Student: The target is the ribosomal processing cysteine protease Prp from a Clostridiales bacterium: MIRIVIWKDTKGNILGFSSEGHAGYEEEGKDIICASISTLFTTAVNALEEQLSWKDFYMVTGNESNFCEVWTPEGITDKERETANVILKTIIRGILDVEESVREEYGSDYLQVTTKTK

The starting nanobody, numbered sequentially along the chain, is: QVQLVESGGGLVQAGDSLRLSCAASGRTSSLYAMGWFRQALGKEREFVAVILGRLDKTYYTDSVKGRFTISRDNAKNTVYLQMNSLKPEDTAVYYCARVEGHPRNIQFEPSSFDYWGQGTQVTVSS

In silico complex, binder last:
Amino acid sequence: MIRIVIWKDTKGNILGFSSEGHAGYEEEGKDIICASISTLFTTAVNALEEQLSWKDFYMVTGNESNFCEVWTPEGITDKERETANVILKTIIRGILDVEESVREEYGSDYLQVTTKTK
Amino acid sequence: QVQLVESGGGLVQAGDSLRLSCAASGRTSSLYAMGWFRQALGKEREFVAVILGRLDKTYYTDSVKGRFTISRDNAKNTVYLQMNSLKPEDTAVYYCARVEGHPRNIQFEPSSFDYWGQGTQVTVSS
């Protein structure tokens, strides 16, 4: 099971996201699920770094839980926030589309996405 | 840059508890990994416990699971290691370690951590 949490504020800004777990033991489509989520995560990080010159805004572990976190930095400008929202909302659209496709093809045991408000 | 100061070590008997503290000072980030390694006489420094990220994820080496608890107080920039049911094999110098968020994958090995304390001795007698 891959569990993704999207974090928003009360104004609808994307504050960040976290991901933990893996799709489970080898079955048809397992590699596609992990590859899709990994690509979306990497794209989010690279786009934020390239467009905003942010550093030190994410952490990844390679241990048994496969945990990662991405957070918008503190003290960013309104223009930076606007750019980050466009990038992150685009990535979230992709994550939600993967979740829907996985649910339709394999059911809900492989990938779940939830949203939390801070 | 970042300085780490450990406290709380000492001499105790098997079965006792100790609480280690590590205060960080200097220029610090809110996104970091911080934890504890230990080195017994004649052995290599080994991972004990870490707390990381803004979501308080914790990881432990197998030999301390269920006995040791890592926690933190971000307002004080301090990390704690509660060590319960201590055994003689827990005897070591305990080092606090810290790394701030960055692009590489963090392994729980000494090479992944940028900042280190001077160490505090924990001795558990039978």

Tutor: Every structure and binding outcome here is computed from models of the complex, not measured.

Student: The first step combines Y32→F in CDR1 with G101→Y and H102→K in CDR3. Y32 grazes target M59, G101 grazes target D56, Y58 and M59, and H102 makes a backbone hydrogen bond with target Y58.

Tutor: The variant scores below the starting design, which remains the parent. F32 still grazes M59 and Y101 rests against target K55 and D56, but K102 has no steady partner. Losing the backbone bond may outweigh the new packing.

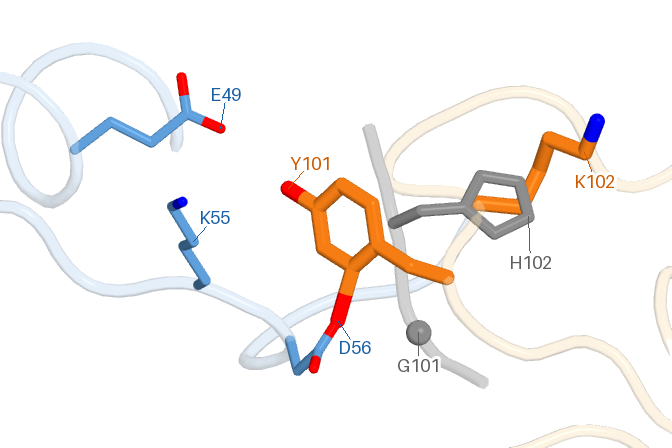
G101→Y and H102→K near target E49, K55 and D56, with the old binder overlaid on the new pose, old side chains gray, new ones orange and target residues blue. Dashes in these pictures mark polar contacts in a single prediction; some don't hold up in repeat predictions, and the text doesn't count them.

Student: What about L55→A in CDR2? The leucine lies against target W7, F67, E69 and W71, and its backbone bonds to E69.

Tutor: That is predicted to diminish binding, and the model cannot place the binder reliably. Alanine is probably too short to cover this largely aromatic patch.

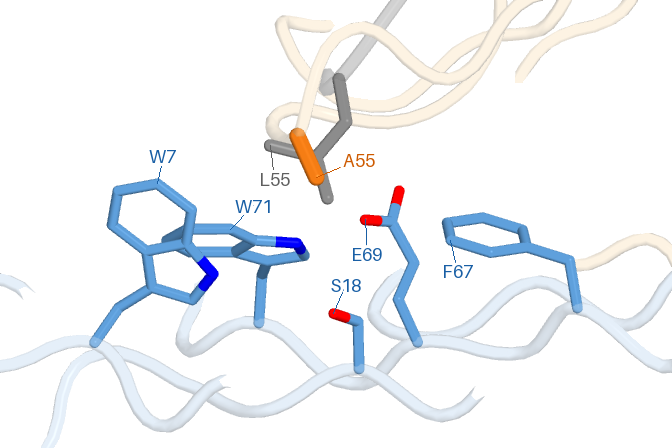
L55→A beside target W7, S18, F67, E69 and W71.

Student: Next come L31→Y, K57→R and V99→A. L31 sits on target F57, Y58 and M59. K57 forms a salt bridge with target E20 and leans on F67, while V99 only brushes M59.

Tutor: This scores far below the parent, with no trustworthy pose. Tyrosine may crowd the leucine's site, or arginine may fit poorly despite keeping the charge, but the changes cannot be separated.

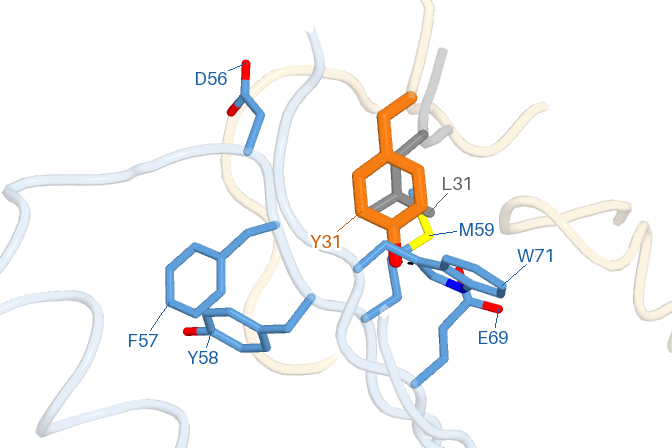
L31→Y with target D56, F57, Y58, M59, E69 and W71.

Student: And G53→E alone? That CDR2 glycine makes only slight contact with target M59 and E69.

Tutor: It scores about level, so the parent stays. E53 finds no lasting partner, L52 loses its packing on target T61, and R54 loses its backbone bond to E69. Glutamate seems tolerated without adding anything.

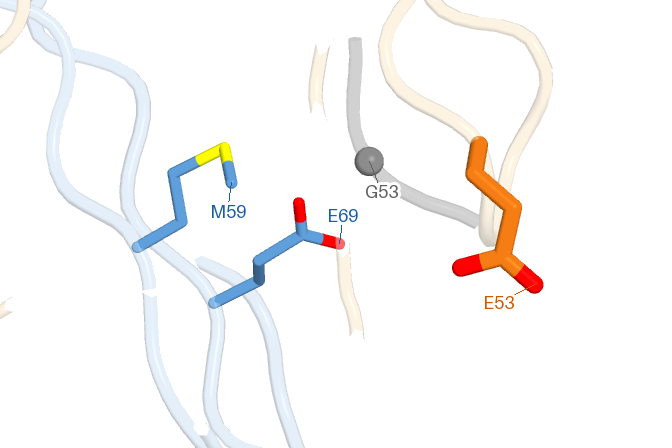
G53→E near target M59 and E69.

Student: Suppose CDR3 takes G101→R, H102→R and N105→D. G101 and H102 have their original contacts around target Y58, and N105 hydrogen-bonds to the backbone of target G62.

Tutor: The calculation disfavors it. Both arginines merely brush target D56, and D105 brushes V60. Elsewhere R54 bonds to the target T72 backbone and R104 to target N46, apparently too little to offset the lost bonds to Y58 and G62. Placing positive charges near an aspartate does not guarantee a salt bridge.

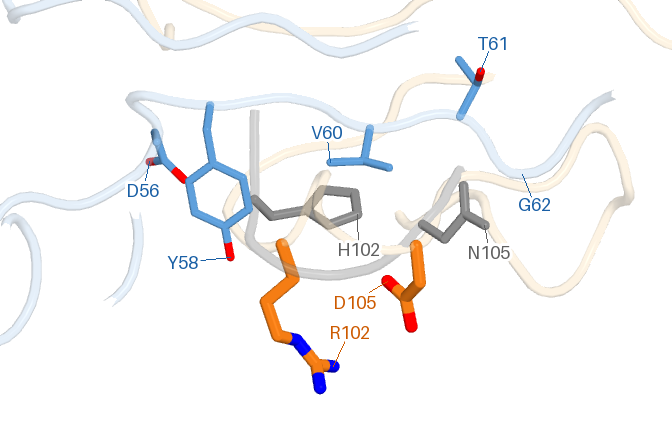
H102→R and N105→D with target D56, Y58, V60, T61 and G62.

Student: How about Y32→Q, Y59→M and I106→Y? Y32 grazes target M59, and binder Y59 hydrogen-bonds to target S65. I106 rests on target M59 and pairs backbones with V60.

Tutor: I expect a weaker binder. Y106 keeps those contacts and adds target T61, the new methionine lies on target T61 and S65, and R104 reaches target N46 and E49. But Q32 loses touch, and L31 comes off target Y58 and M59, which may cost more than the gains are worth.

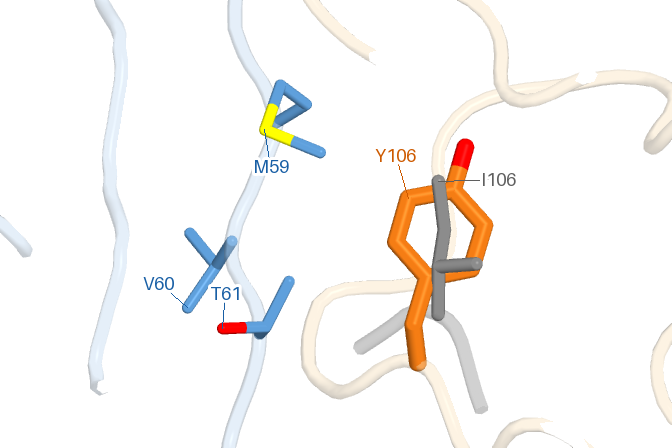
I106→Y beside target M59, V60 and T61.

Student: What if only Y59→Q is made, at the CDR2 tyrosine that bonds to target S65?

Tutor: Predicted binding is essentially unchanged, and the parent is kept. Glutamine makes the same hydrogen bond, though L52 slips off target T61. The aromatic ring appears dispensable here.

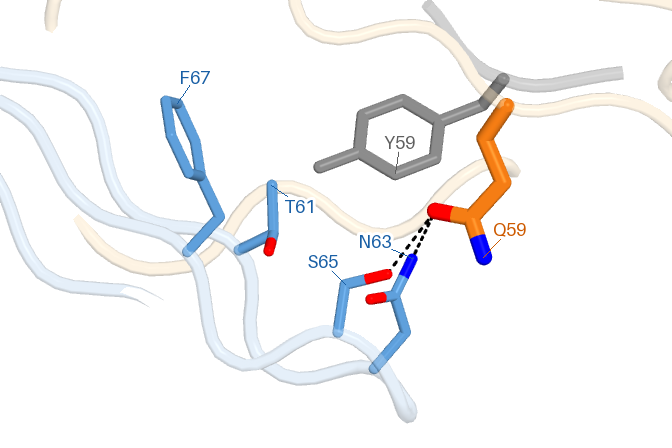
Y59→Q with target T61, N63, S65 and F67.

Student: Then there is A33→F, at a CDR1 alanine just within reach of target M59.

Tutor: It scores below the parent, and the binder's placement becomes uncertain. A light contact need not mean spare room, and the ring may crowd the interface or the binder's own loops.

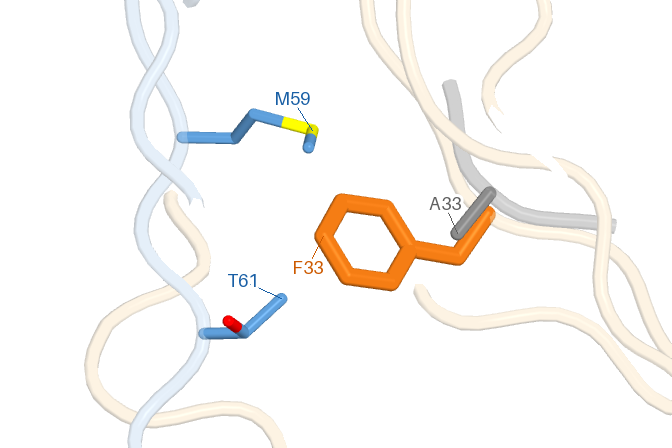
A33→F near target M59 and T61.

Student: Consider L31→I, K57→S and Y59→F. These residues hold, respectively, the target's F57 to M59 stretch, its E20 and F67, and its S65.

Tutor: The combination is strongly disfavored by the calculation, and no reliable complex emerges. Serine cannot form the salt bridge, phenylalanine lacks the hydroxyl for S65, and isoleucine branches differently from leucine. Any of these could contribute.

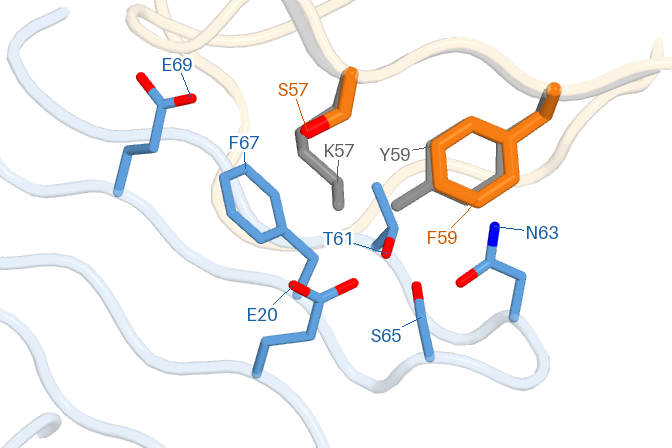
Y59→F and K57→S, with the variant overlaid on the earlier design's pose, near target E20, T61, N63, S65, F67 and E69.

Student: What happens with L55→G, Y59→K and G101→Y? L55 covers the target's W7 and W71 patch, Y59 bonds to target S65, and G101 skims target D56, Y58 and M59.

Tutor: Binding is predicted to fall sharply, with no dependable pose. Removing the leucine side chain is a likely contributor, since alanine alone already scores lower there.

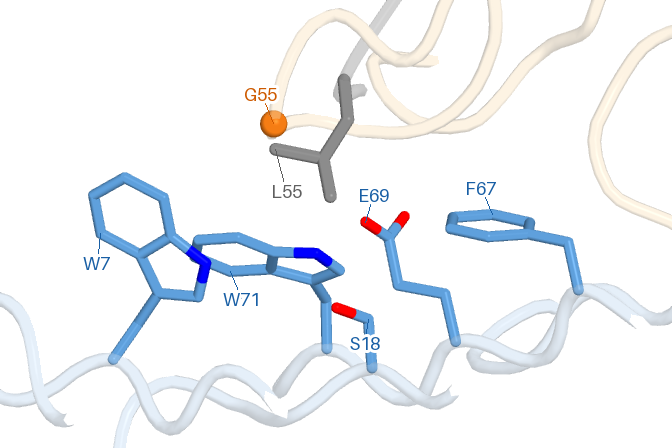
L55→G with target W7, S18, F67, E69 and W71.

Student: Now take G101→F, H102→K and N105→A. The glycine has only its light contacts, while H102 and N105 bond to the backbone of target Y58 and G62.

Tutor: This comes out roughly even with the parent, which stays. F101 lies against target D56 and Y58, A105 against V60 and T61, and K102 just grazes Y58. Nonpolar packing plausibly compensates for the missing hydrogen bonds.

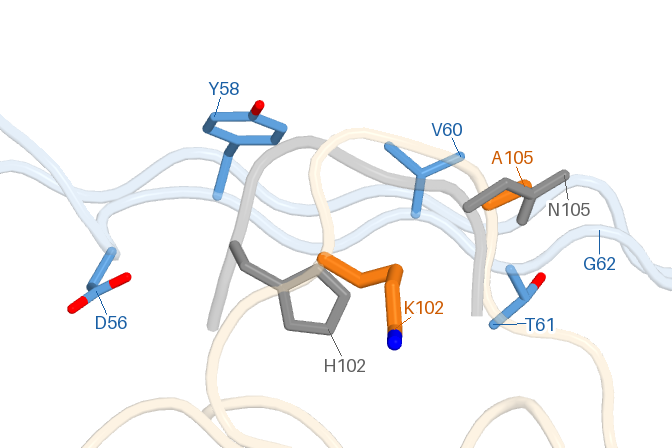
N105→A and H102→K with target D56, Y58, V60, T61 and G62.

Student: And Y32→W, L52→G and G101→R? L52 in CDR2 rests on target T61 and F67, whereas Y32 and G101 lightly touch the region around target M59.

Tutor: That is expected to be a weaker binder, and its pose is unresolved. Glycine may leave a gap over T61 and F67, though the two larger side chains could also interfere.

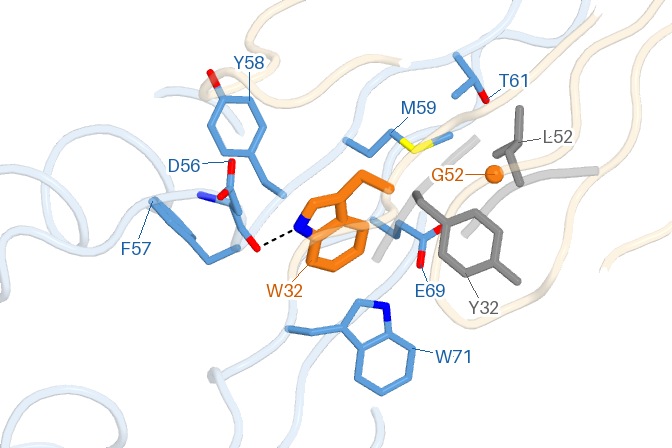
L52→G and Y32→W with target D56, F57, Y58, M59, T61, E69 and W71.

Student: Another step has S30→N, Y32→L and R54→T. S30 grazes target E74 and Y32 grazes M59. R54 lies on target W71 and bonds to E69 through its backbone.

Tutor: It scores far below the parent, without a credible pose. Threonine probably cannot stretch across a tryptophan ring as arginine does, but the CDR1 changes may share the blame.

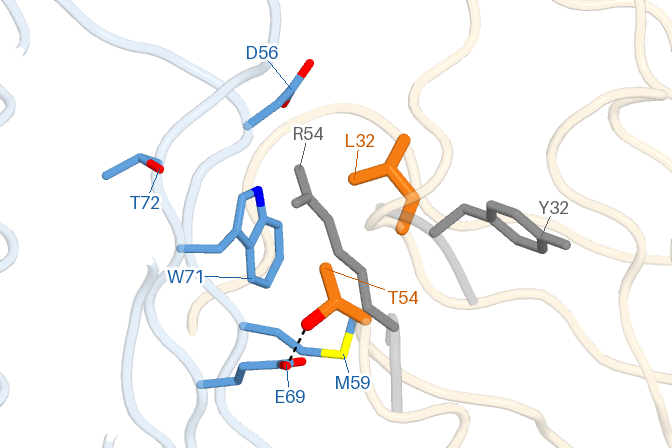
R54→T and Y32→L with target D56, M59, E69, W71 and T72.

Student: What does P103→R do? This CDR3 proline only skims target Y58.

Tutor: It is predicted to boost binding, and the variant becomes the parent. R103 makes just light contact with target Y58, M59 and V60, which hardly explains the gain. Removing proline may let the loop settle differently.

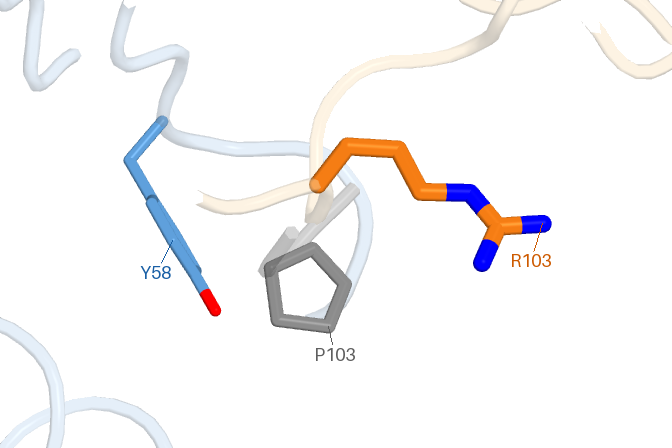
P103→R beside target Y58.

Student: On that parent, try Y32→H, L55→D and I106→T. Y32 grazes target M59, and L55 lies on target W7, E69 and W71, with its backbone bond to E69. I106 covers target M59 and pairs backbones with V60 and G62.

Tutor: I expect a much weaker binder, and the model finds no convincing placement. Aspartate would put a negative charge beside E69 and the tryptophans, while threonine offers M59 less nonpolar surface. Both are plausible costs.

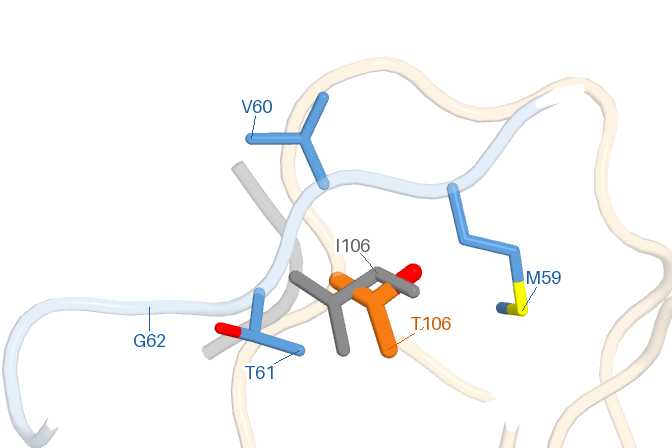
I106→T with target M59, V60, T61 and G62.

Student: What about G53→E, G101→P and Q107→T? G53 brushes target M59 and E69, G101 brushes target D56, Y58 and M59, and Q107 in CDR3 rests on target G62.

Tutor: The calculation favors this, and all three changes join R103 in the new parent. P101 packs against D56 and M59, T107 grazes G62 and N63, and E53 again has no steady partner. N105, I106 and F108 gain packing on target V60, T61 and G62, respectively, while R54 and L55 lose their hold on E69. Proline may stiffen CDR3 in a useful shape. G53→E was neutral on the starting design, which points toward the CDR3 changes, but neither is tested alone.

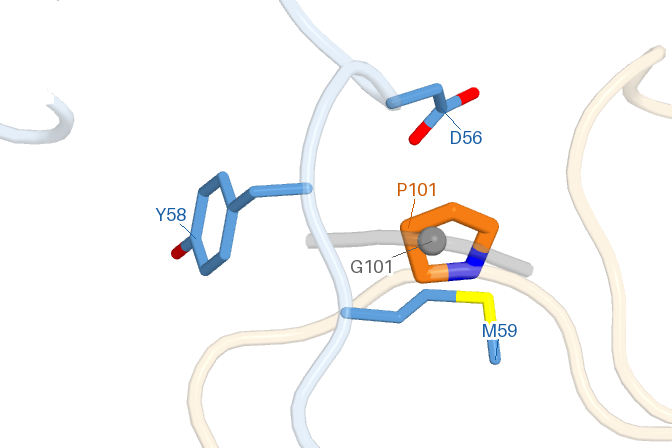
G101→P with target D56, Y58 and M59.

Student: Next are L52→Q, R103→H and F108→Q. L52 sits on target T61 and F67. In this parent, R103 hydrogen-bonds to target N46 and forms a salt bridge with E49. F108 lies on target T61 and G62, its backbone bonded to N63.

Tutor: The variant scores far below the parent and has no reliable pose. Two nonpolar side chains turn polar, and histidine is shorter than arginine and mostly uncharged, so both packing and the salt bridge probably suffer.

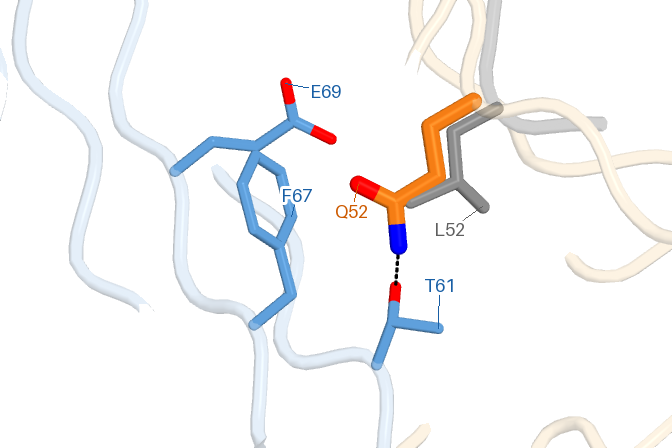
L52→Q near target T61, F67 and E69.

Student: And I106→G by itself? The isoleucine now covers target M59 and T61 and pairs backbones with V60 and G62.

Tutor: Predicted binding drops steeply. G106 keeps only the backbone bond to G62. Although binder Y59 gains packing on target S65, L52 comes off target T61, N105 off V60 and F108 off G62. The isoleucine appears to brace its neighbors as well as making its own contacts.

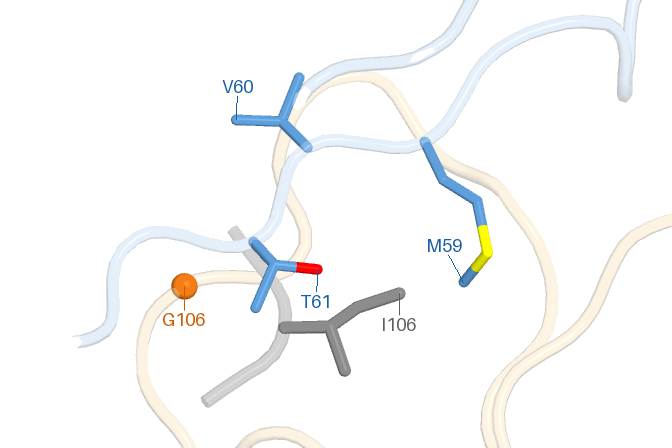
I106→G beside target M59, V60 and T61.

Student: Which design comes out best overall?

Tutor: The one carrying G53→E, G101→P, P103→R and Q107→T. It scores far above the start, with moderate confidence in its modelled interface: QVQLVESGGGLVQAGDSLRLSCAASGRTSSLYAMGWFRQALGKEREFVAVILERLDKTYYTDSVKGRFTISRDNAKNTVYLQMNSLKPEDTAVYYCARVEPHRRNITFEPSSFDYWGQGTQVTVSS

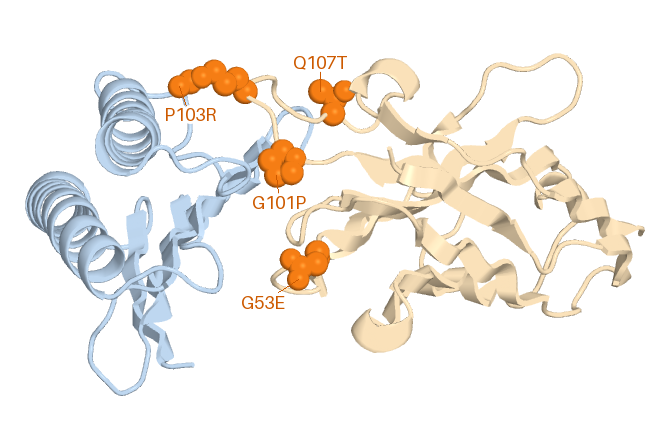
The whole final complex, with the target pale blue, the binder pale orange and side chains that differ from the start as orange spheres.

Student: So what does this target want from a binder?

Tutor: The predictions favor nonpolar cover along the target's F57 to G62 stretch and over its neighboring aromatic residues. The clearest evidence comes from single changes: I106 covers target M59 and T61 while its backbone pairs with V60 and G62, and L55 covers target W7 and W71. Both seem to need a substantial hydrophobic side chain.

Around them, L31 lies on target F57, Y58, M59 and W71, L52 on T61 and F67, R54 on W71, and F108 on T61 and G62. These look worth keeping, though they change only in combinations.

Long, positive side chains suit the target's glutamates, with K57 meeting E20 and R103 meeting E49 and N46. Such a bridge is not sufficient, since R104 reaches E49 in a lower-scoring variant. Proline at 101 belongs to the favored CDR3, while binder positions 53 and 59 tolerate glutamate and glutamine, respectively.

The predictions argue against shrinking 55 or 106, putting a bulky ring at 33 and, less certainly, making the nonpolar anchors polar or giving up the salt bridges.